# Substitutions in an antibody Fv against an EthD domain-containing protein

The target is an EthD domain-containing protein: MARMVVIYPTPENVEAFDRHYFEIHVPLAKKIPGLRKYEVSDGPIATPVGPSSIHRIGTLHFDDLAAIKKAFASPEGQAAAADRRLFAPDDSGVQMFLFDDRDV

The starting Fv, numbered sequentially along each chain: VH: QVQLVQSGAEVKKPGASVKVSCKASGYNIGSSAVNWVRQAPGQGLEWMGWIVALFGNTDYAQKVQGRVTMTADTSTSTAYMDLRSLRSDDTAVYYCARLPLPALDIEQHVWGQGTTVTVSS VL: DIVMTQTPLSLSVTPGQPASISCKSSQSLENIFIIGALYWYLQKPGQPPQLLIYEVSNRFSGVPDRFSGSGSGTDFTLKISRVEAEDVGIYYCMQTFSLPFTFGQGTKVEIK

The two are predicted to dock like this:
């Protein structure tokens, strides 16, 4: 199994971000081929050392890293990636991590 | 038909500021980015920055960082570029544009007609 | 910042002959999430830039089939199979792979 984790810092306009994210972005992302599961954080994100500057964490599950690459080469993956560049552009502080996982 | 219509030509002295408007017709700018690109006489195209109107996200080219403010009013479907502390090398034609990103609908690509800003003493 | 380098900067062409313009980027214009972030524009005197080619190789609506684009990674090419008088102007490549978006220096095409 593999995952892509997307970490969104708190935006200037939380209401506009959340409306767009759930009404536009999530539906686009659900069309991505090979997507097994899509999870998002619900409510405030806590840390052991104080308040978080993070607003939303999304986790997308795929079979492996090759499946992620194939998914984002597709029209549906490209559309989701393009939408993200508008509501959370690269200089917004958004972080994205792609990795294989295993049970331990 | 999608169009971007810009405000008229401006003549300014060094040290002044200019505010160029860019009104969208045939669509609302709320869900899109408005880019600003300028061209000095006889020179190439220079990207100045953008604003994603719905979210207020901006990014500015380093050369104009600190002197430019880009804003948008989604209720009037109008974007603005405010350039301060004008210098003679700010003399240019200023374009607003909806520049393409990969996988976005290319039919919404459009440029404004351009606004000439002349900075002279 | 991604530097876009065009060659040649000026091109004088006999009508009906082919033309070729190179655009090289200082880094790859593609990764796992972004493919095809290279565009070609024509700017005629006194006009805003007009889109010719989007996403490396696709002709924009109304663009004649004598225009074609190709390339990948850092190397991109615009070809005009037979240059006509209406093709005179300045050609720019542009990348939208990363902010700031950047243009090539421009290639002036003239009829000799």
């Amino acid at each position: 199994m593999a995952r892509m984790v997307v970490i969104y810092p708190t935006p200037e306009n939380v209401e506009a971000f959340d409306r767009h994210y759930f009404e536009i972005h999530v539906p686009l992302a659900k069309k991505i081929p090979g997507l097994r599961k899509y999870e998002v954080s619900d409510g405030p994100i806590a840390t052991p050392v104080g308040p978080s500057s993070i607003h939303r964490i999304g986790t997308l599950h795929f079979d492996d890293l090759a499946a992620i690459k194939k998914a984002f080469a597709s029209p549906e993956g490209q559309a989701a990636a393009a939408d993200r560049r508008l509501f959370a552009p690269d200089d917004s502080g958004v972080q994205m991590f792609l990795f294989d996982d295993r049970d331990v | 038909q999608v169009q971007l219509v810009q405000s008229g030509a401006e003549v300014k002295k060094p040290g002044a500021s200019v505010k160029v408007s860019c009104k969208a017709s045939g669509y609302n700018i709320g869900s899109s980015a408005v880019n600003w690109v300028r061209q000095a006489p006889g020179q190439g195209l220079e990207w100045m920055g953008w604003i994603v109107a719905l979210f207020g996200n901006t990014d500015y080219a380093q050369k104009v960082q600190g002197r430019v403010t880009m804003t948008a009013d989604t209720s009037t479907s109008t974007a603005y570029m405010d350039l301060r502390s004008l210098r003679s090398d700010d003399t240019a034609v200023y374009y607003c544009a909806r520049l393409p990103l990969p996988a976005l609908d290319i039919e919404q690509h459009v440029w404004g007609q351009g606004t000439t800003v002349t900075v002279s003493s | 910042d991604i530097v876009m380098t065009q060659t040649p900067l000026s091109l004088s062409v006999t009508p009906g002959q082919p033309a070729s313009i190179s655009c090289k980027s200082s880094q790859s214009l593609e990764n796992i999430f972004i493919i095809g972030a290279l565009y070609w524009y024509l700017q005629k005197p006194g006009q805003p830039p007009q889109l010719l080619i989007y996403e490396v190789s696709n002709r924009f609506s109304g663009v004649p089939d004598r225009f074609s684009g190709s390339g990948s990674g850092t190397d991109f090419t615009l070809k005009i199979s037979r240059v006509e008088a209406e093709d005179v102007g300045i050609y720019y490549c542009m990348q939208t792979f990363s902010l700031p978006f950047t243009f090539g220096q421009g290639t002036k095409v003239e009829i000799k």

Every structure and outcome here is a computational prediction, untested by experiment.

## Heavy-chain N57L, light-chain F33Y

Heavy-chain Asn57 touches target Pro89, while light-chain Phe33 nestles among target Met4, Phe72, Met96 and Leu98. Do N57L and F33Y cost us any binding?

Yes, predicted binding drops. No reliable pose emerges, though tyrosine's hydroxyl may suit those greasy surroundings poorly.

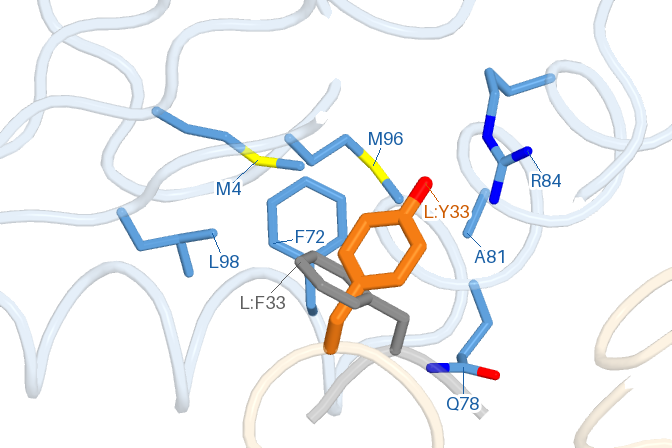
Light-chain F33Y near target Met4, Phe72 and Leu98, with the old side chain gray, the new orange and target residues blue. Each close-up shows one of several predicted models, with close polar atoms joined by dashes; the text counts only contacts that most of the models share.

## Light-chain I35L and F101N

Light-chain Ile35 rests on target Ala73, and light-chain Phe101 grazes target Arg85. What is the impact of I35L and F101N?

Computed binding strength decreases, and the pose is uncertain. Losing the aromatic ring may remove support for the binder's loops.

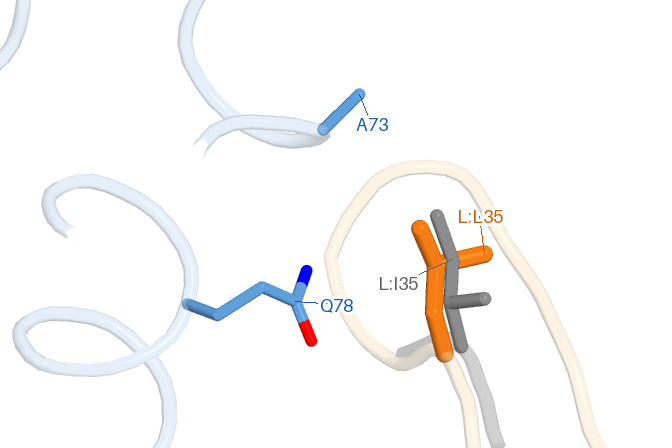
Light-chain I35L beside target Ala73 and Gln78.

## Heavy-chain G56I and Q108K

Neither heavy-chain Gly56 nor Gln108 steadily contacts the target. What should we expect from G56I and Q108K, if anything?

Much stronger predicted binding, so both carry forward into the best design so far. Ile56 now lies against target Glu12, while Lys108 makes no lasting contact. Added packing where glycine had no side chain is a plausible reason, but neither substitution is tested alone.

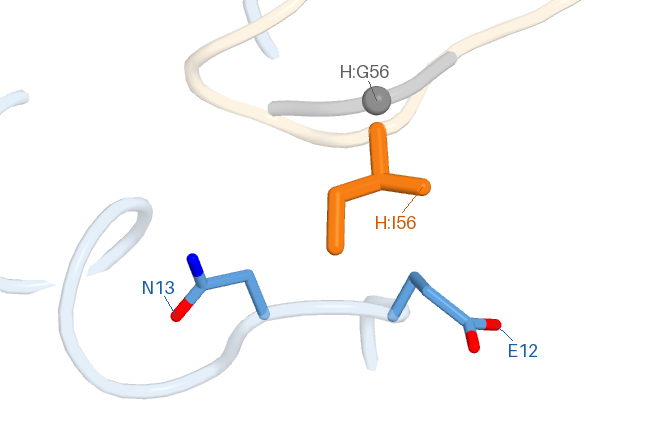
Heavy-chain G56I beside target Glu12 and Asn13.

## Heavy-chain I56N and N57V

In this design, heavy-chain Ile56 meets target Glu12, and heavy-chain Asn57 hydrogen-bonds to the target backbone at Leu86 and Phe87. Suppose I56N and N57V are present: is this a poorer binder?

Yes, far poorer in the prediction, with no dependable pose. Valine's side chain cannot hydrogen-bond, and asparagine probably packs less well than isoleucine.

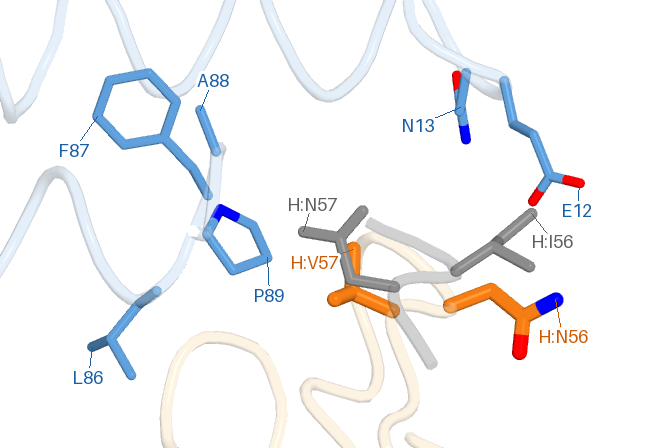
Heavy-chain I56N and N57V near target Glu12, Leu86 and Phe87.

## Heavy-chain L54D, L104R and E107G

On the heavy chain, Leu54 brushes target Asn13 and Ala16, Leu104 presses on target Ala82 and Leu86, and Glu107 has no steady partner. Which binds more strongly, the L54D, L104R and E107G variant or the best design so far?

The best design so far is predicted to be stronger. Asp54 gains a backbone hydrogen bond with target Asn13, but Arg104 only skims target Leu28 and Ala79, and heavy-chain Asn57, Asp59 and Leu101 lose contacts. Arginine may be too polar for leucine's patch.

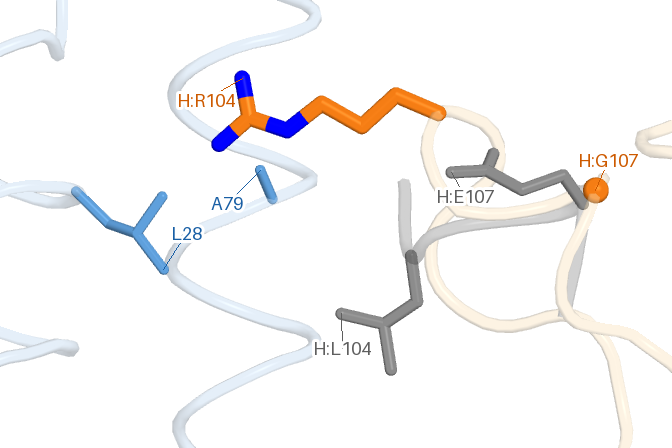
Heavy-chain L104R and E107G with target Leu28 and Ala79, the old binder overlaid on the new pose.

## Light-chain E30D and I35L

Light-chain Glu30 has no stable target contact, while light-chain Ile35 now touches target Ala73 and Gln78. Do E30D and I35L cost us anything?

No, modelled binding holds about level, though neither is kept. Asp30 stays unengaged and Leu35 preserves isoleucine's contacts. This tolerance suggests F101N was the problem in the earlier pairing.

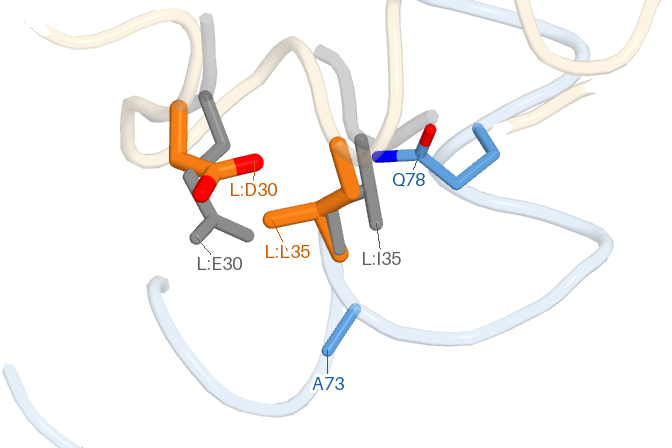
Light-chain I35L and E30D with target Ala73 and Gln78.

## Heavy-chain L101G, light-chain I32F and F97W

Target Arg85 lies against heavy-chain Leu101 and hydrogen-bonds to the backbone of light-chain Phe97. Light-chain Ile32 sits loosely near target Phe72 and Leu98. How do L101G, I32F and F97W affect binding strength?

Predicted strength falls sharply. With no trustworthy pose the cause is unclear, but glycine leaves no side chain to meet Arg85, and the larger aromatics may crowd their neighbours.

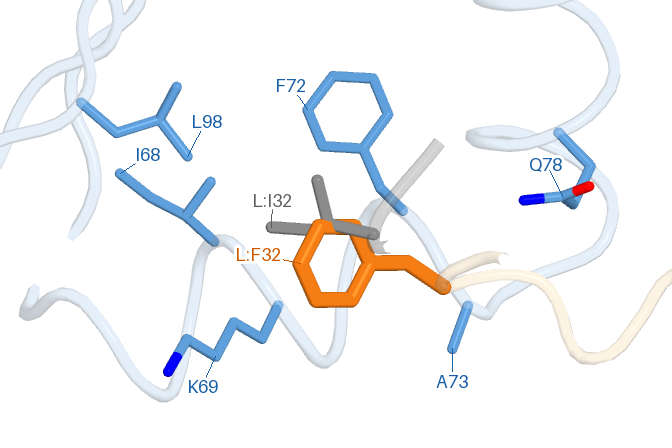
Light-chain I32F near target Lys69, Phe72 and Leu98, with the variant overlaid on the earlier design's pose.

## Heavy-chain V52W, N57Y and D59K

On the heavy chain, Val52 grazes target Leu86, Asn57 bonds to the target backbone, and Asp59 faces the like-charged target Asp91. What would you expect V52W, N57Y and D59K to do?

They are predicted to weaken binding greatly. Lys59 forms a salt bridge with target Asp91, Tyr57 hydrogen-bonds to that same residue, and Trp52 leans on target Leu86. However, Asn57's bonds disappear, as does heavy-chain Leu101's contact with target Arg85. The bulky rings may cost more than the new contacts repay.

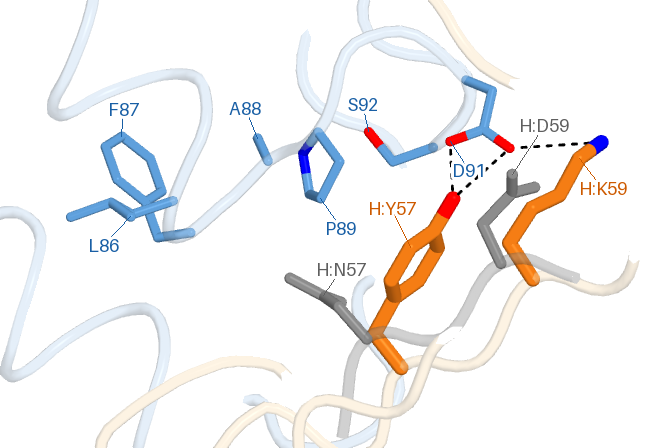
Heavy-chain N57Y and D59K near target Pro89, Asp91 and Ser92.

## Heavy-chain F55K, light-chain I32V

Heavy-chain Phe55 sits among target Ala16, His20, Leu86 and Phe87, whereas light-chain Ile32 makes only glancing contacts. With F55K and I32V, would the binder be poorer?

Yes, computed binding is much weaker, and no clear pose is found. Lysine probably fits badly because it brings a charge into a largely hydrophobic site.

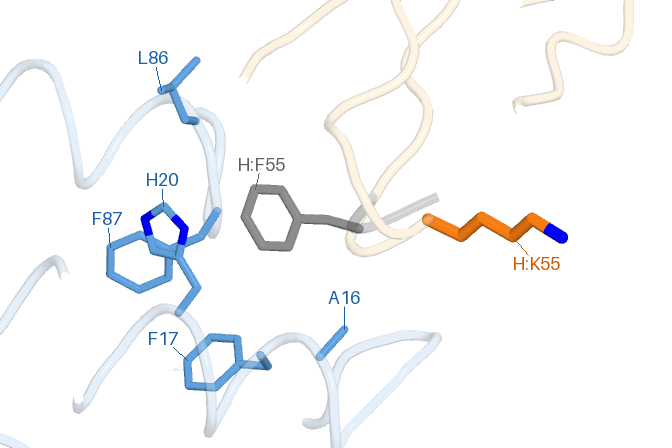
Heavy-chain F55K among target Ala16, His20, Leu86 and Phe87.

## Heavy-chain I56L, D59Y and L101E

Heavy-chain Ile56, Asp59 and Leu101 touch target Glu12, Asp91 and Arg85, respectively. How does a variant with I56L, D59Y and L101E rank against the best design so far?

It ranks far lower in predicted binding. Tyr59 still meets target Asp91, but Leu56 only brushes target Glu12 and Asn13. Glu101 grazes target Leu86 and forms no salt bridge with Arg85, so looser packing may explain the loss.

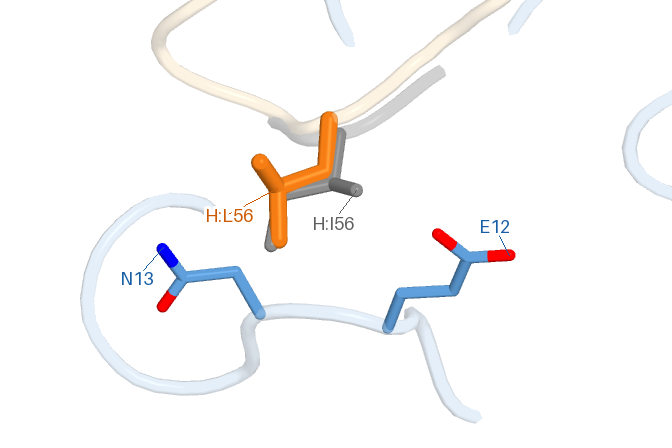
Heavy-chain I56L beside target Glu12 and Asn13.

## Heavy-chain F55T and D59Y

Heavy-chain Phe55 occupies the site around target Phe87, and heavy-chain Asp59 adjoins target Asp91. Do F55T and D59Y cost us binding?

Yes, the predicted loss is large, and the Fv cannot be placed reliably. Threonine is probably too small to replace the ring, although D59Y may contribute.

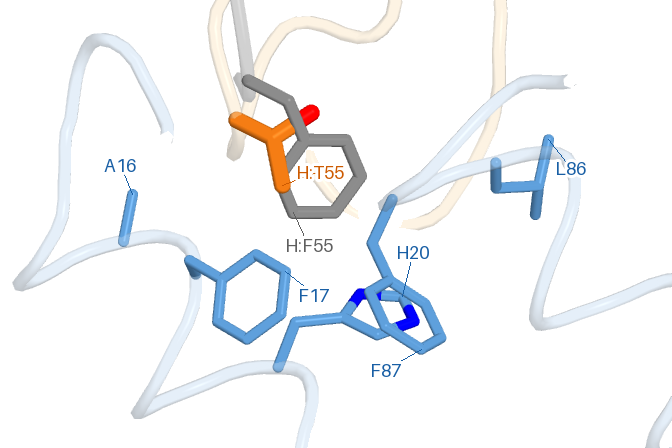
Heavy-chain F55T among target Ala16, His20, Leu86 and Phe87.

## Heavy-chain L54V and A103F, light-chain I32W

Heavy-chain Ala103 rests on target Gln78, while heavy-chain Leu54 and light-chain Ile32 touch the target only lightly. What impact do L54V, A103F and I32W have?

Modelled binding decreases steeply. Val54 changes little, Phe103 adds target Pro75, and Trp32 reaches target Leu65, Ile68, Lys69 and Leu98. Yet heavy-chain Ile56, Asp59 and Leu101 lose their packing, suggesting that the added bulk shifts the Fv.

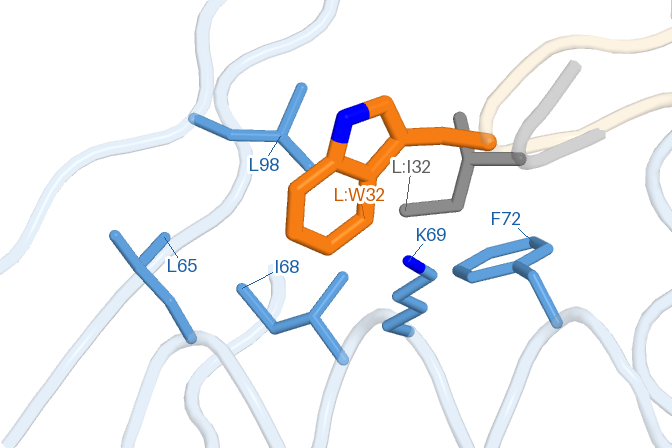
Light-chain I32W near target Leu65, Ile68, Lys69 and Leu98.

## Heavy-chain S31Y, F55W and I56N

On the heavy chain, Ser31 skims target Leu86, Phe55 lies against it and Phe87, and Ile56 meets target Glu12. What might S31Y, F55W and I56N do to binding?

The prediction is a major weakening, with no settled pose. Tryptophan may be too large for this site, and I56N may again sacrifice packing.

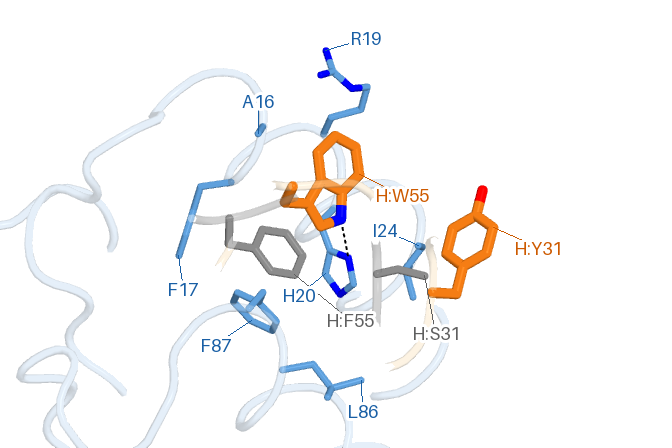
Heavy-chain F55W and S31Y near target His20, Leu86 and Phe87.

## Heavy-chain L54D, D59K and P102S

On the heavy chain, Leu54 brushes target Asn13 and Ala16, Asp59 faces target Asp91, and Pro102 grazes target Ala82 and Arg85. Suppose we make L54D, D59K and P102S: does the binder become poorer?

No, it is predicted to be far better, and all three join the best design so far. Lys59 forms a salt bridge with target Asp91, Ser102 and heavy-chain Leu104 settle against target Ala79, and Asp54 remains peripheral. Some contacts go, including heavy-chain Phe55's with target Ala16.

Turning repulsion into attraction probably helps, and removing proline may let the loop adjust. Still, L54D and D59K each appeared in a losing variant, and no single substitution can take the credit.

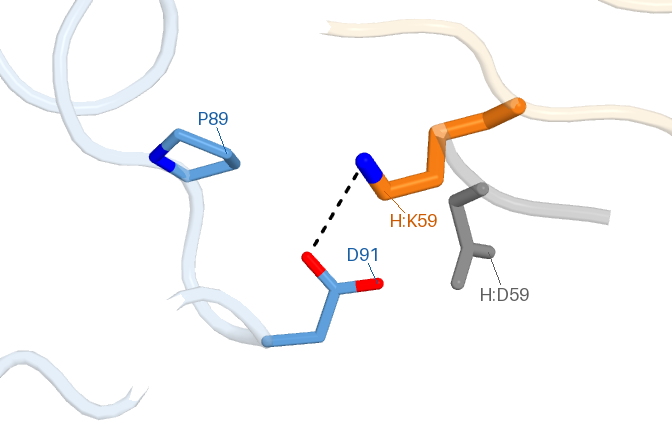
Heavy-chain D59K beside target Pro89 and Asp91.

## Heavy-chain F55W and S102Y, light-chain F33Q

Heavy-chain Phe55 touches target His20, Leu86 and Phe87, heavy-chain Ser102 meets target Ala79, and light-chain Phe33 fills the site around target Met96. Which binds more strongly, the F55W, S102Y and F33Q variant or the best design so far?

The best design so far, by a wide predicted margin. The variant has no convincing pose, plausibly because both phenylalanine sites are disturbed at once.

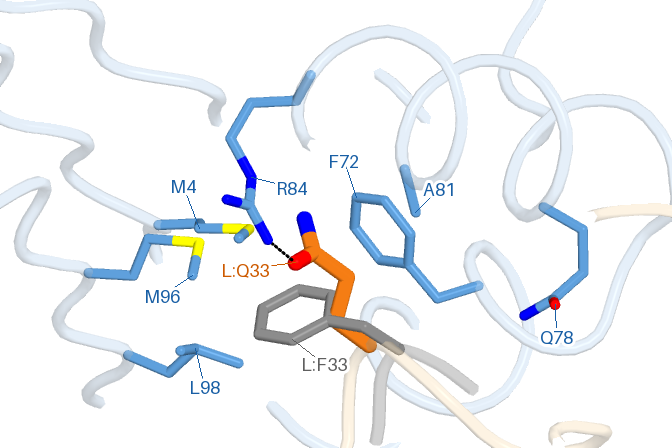
Light-chain F33Q among target Met4, Phe72, Met96 and Leu98.

## Heavy-chain L101F and L104E, light-chain I35E

Heavy-chain Leu101 touches target Arg85, heavy-chain Leu104 covers target Pro75 and Ala79, and light-chain Ile35 meets target Ala73 and Gln78. Is there a cost to L101F, L104E and I35E?

Yes, a large loss of predicted binding. Phe101 spreads across target Ala82, Arg85 and Leu86, and Glu35 gains a backbone hydrogen bond with target Gln78. But Glu104 merely grazes target Leu28, and heavy-chain Val52 and Ser102 lose their packing. As with arginine earlier, a charge at heavy-chain position 104 may be the trouble.

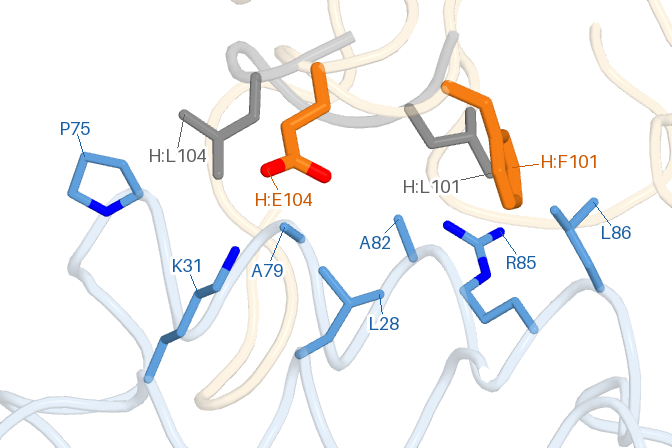
Heavy-chain L101F and L104E near target Leu28, Ala79, Arg85 and Leu86.

## What this target wants from a binder

The best design overall carries heavy-chain L54D, G56I, D59K, P102S and Q108K, and is predicted to bind far better than the start: VH: QVQLVQSGAEVKKPGASVKVSCKASGYNIGSSAVNWVRQAPGQGLEWMGWIVADFINTKYAQKVQGRVTMTADTSTSTAYMDLRSLRSDDTAVYYCARLPLSALDIEKHVWGQGTTVTVSS VL: DIVMTQTPLSLSVTPGQPASISCKSSQSLENIFIIGALYWYLQKPGQPPQLLIYEVSNRFSGVPDRFSGSGSGTDFTLKISRVEAEDVGIYYCMQTFSLPFTFGQGTKVEIK

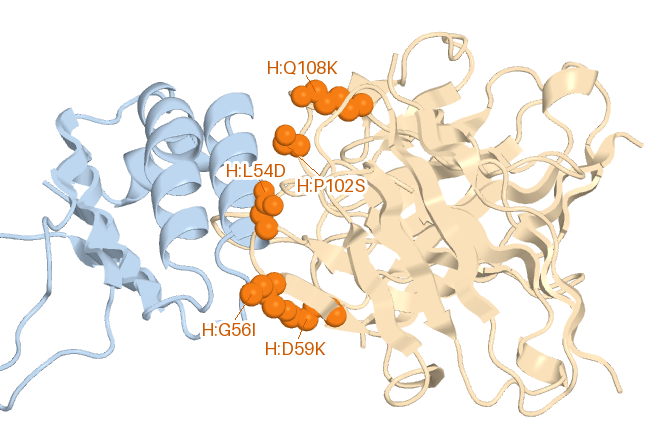
The whole final complex, with the target pale blue, the binder pale orange and side chains that differ from the start as orange spheres.

The predictions favor two phenylalanine anchors: heavy-chain Phe55 against target His20, Leu86 and Phe87, and light-chain Phe33 among target Met4, Phe72, Met96 and Leu98. Target Arg85 is held by heavy-chain Leu101 and light-chain Ile34, plus backbone hydrogen bonds from light-chain Thr96 and Phe97.

On the heavy chain, they also favor isoleucine at 56 for packing, asparagine at 57 for bonding to the target backbone, and lysine at 59 opposite target Asp91. A small residue at 102 and a hydrophobic one at 104 suit the patch around target Ala79. Light-chain position 35 appears to accept either isoleucine or leucine.

Because substitutions always come in groups, the cautions are inferences: avoid replacing either anchor, charging heavy-chain positions 101 or 104, or putting large aromatics at heavy-chain 52 and 57 or light-chain 32.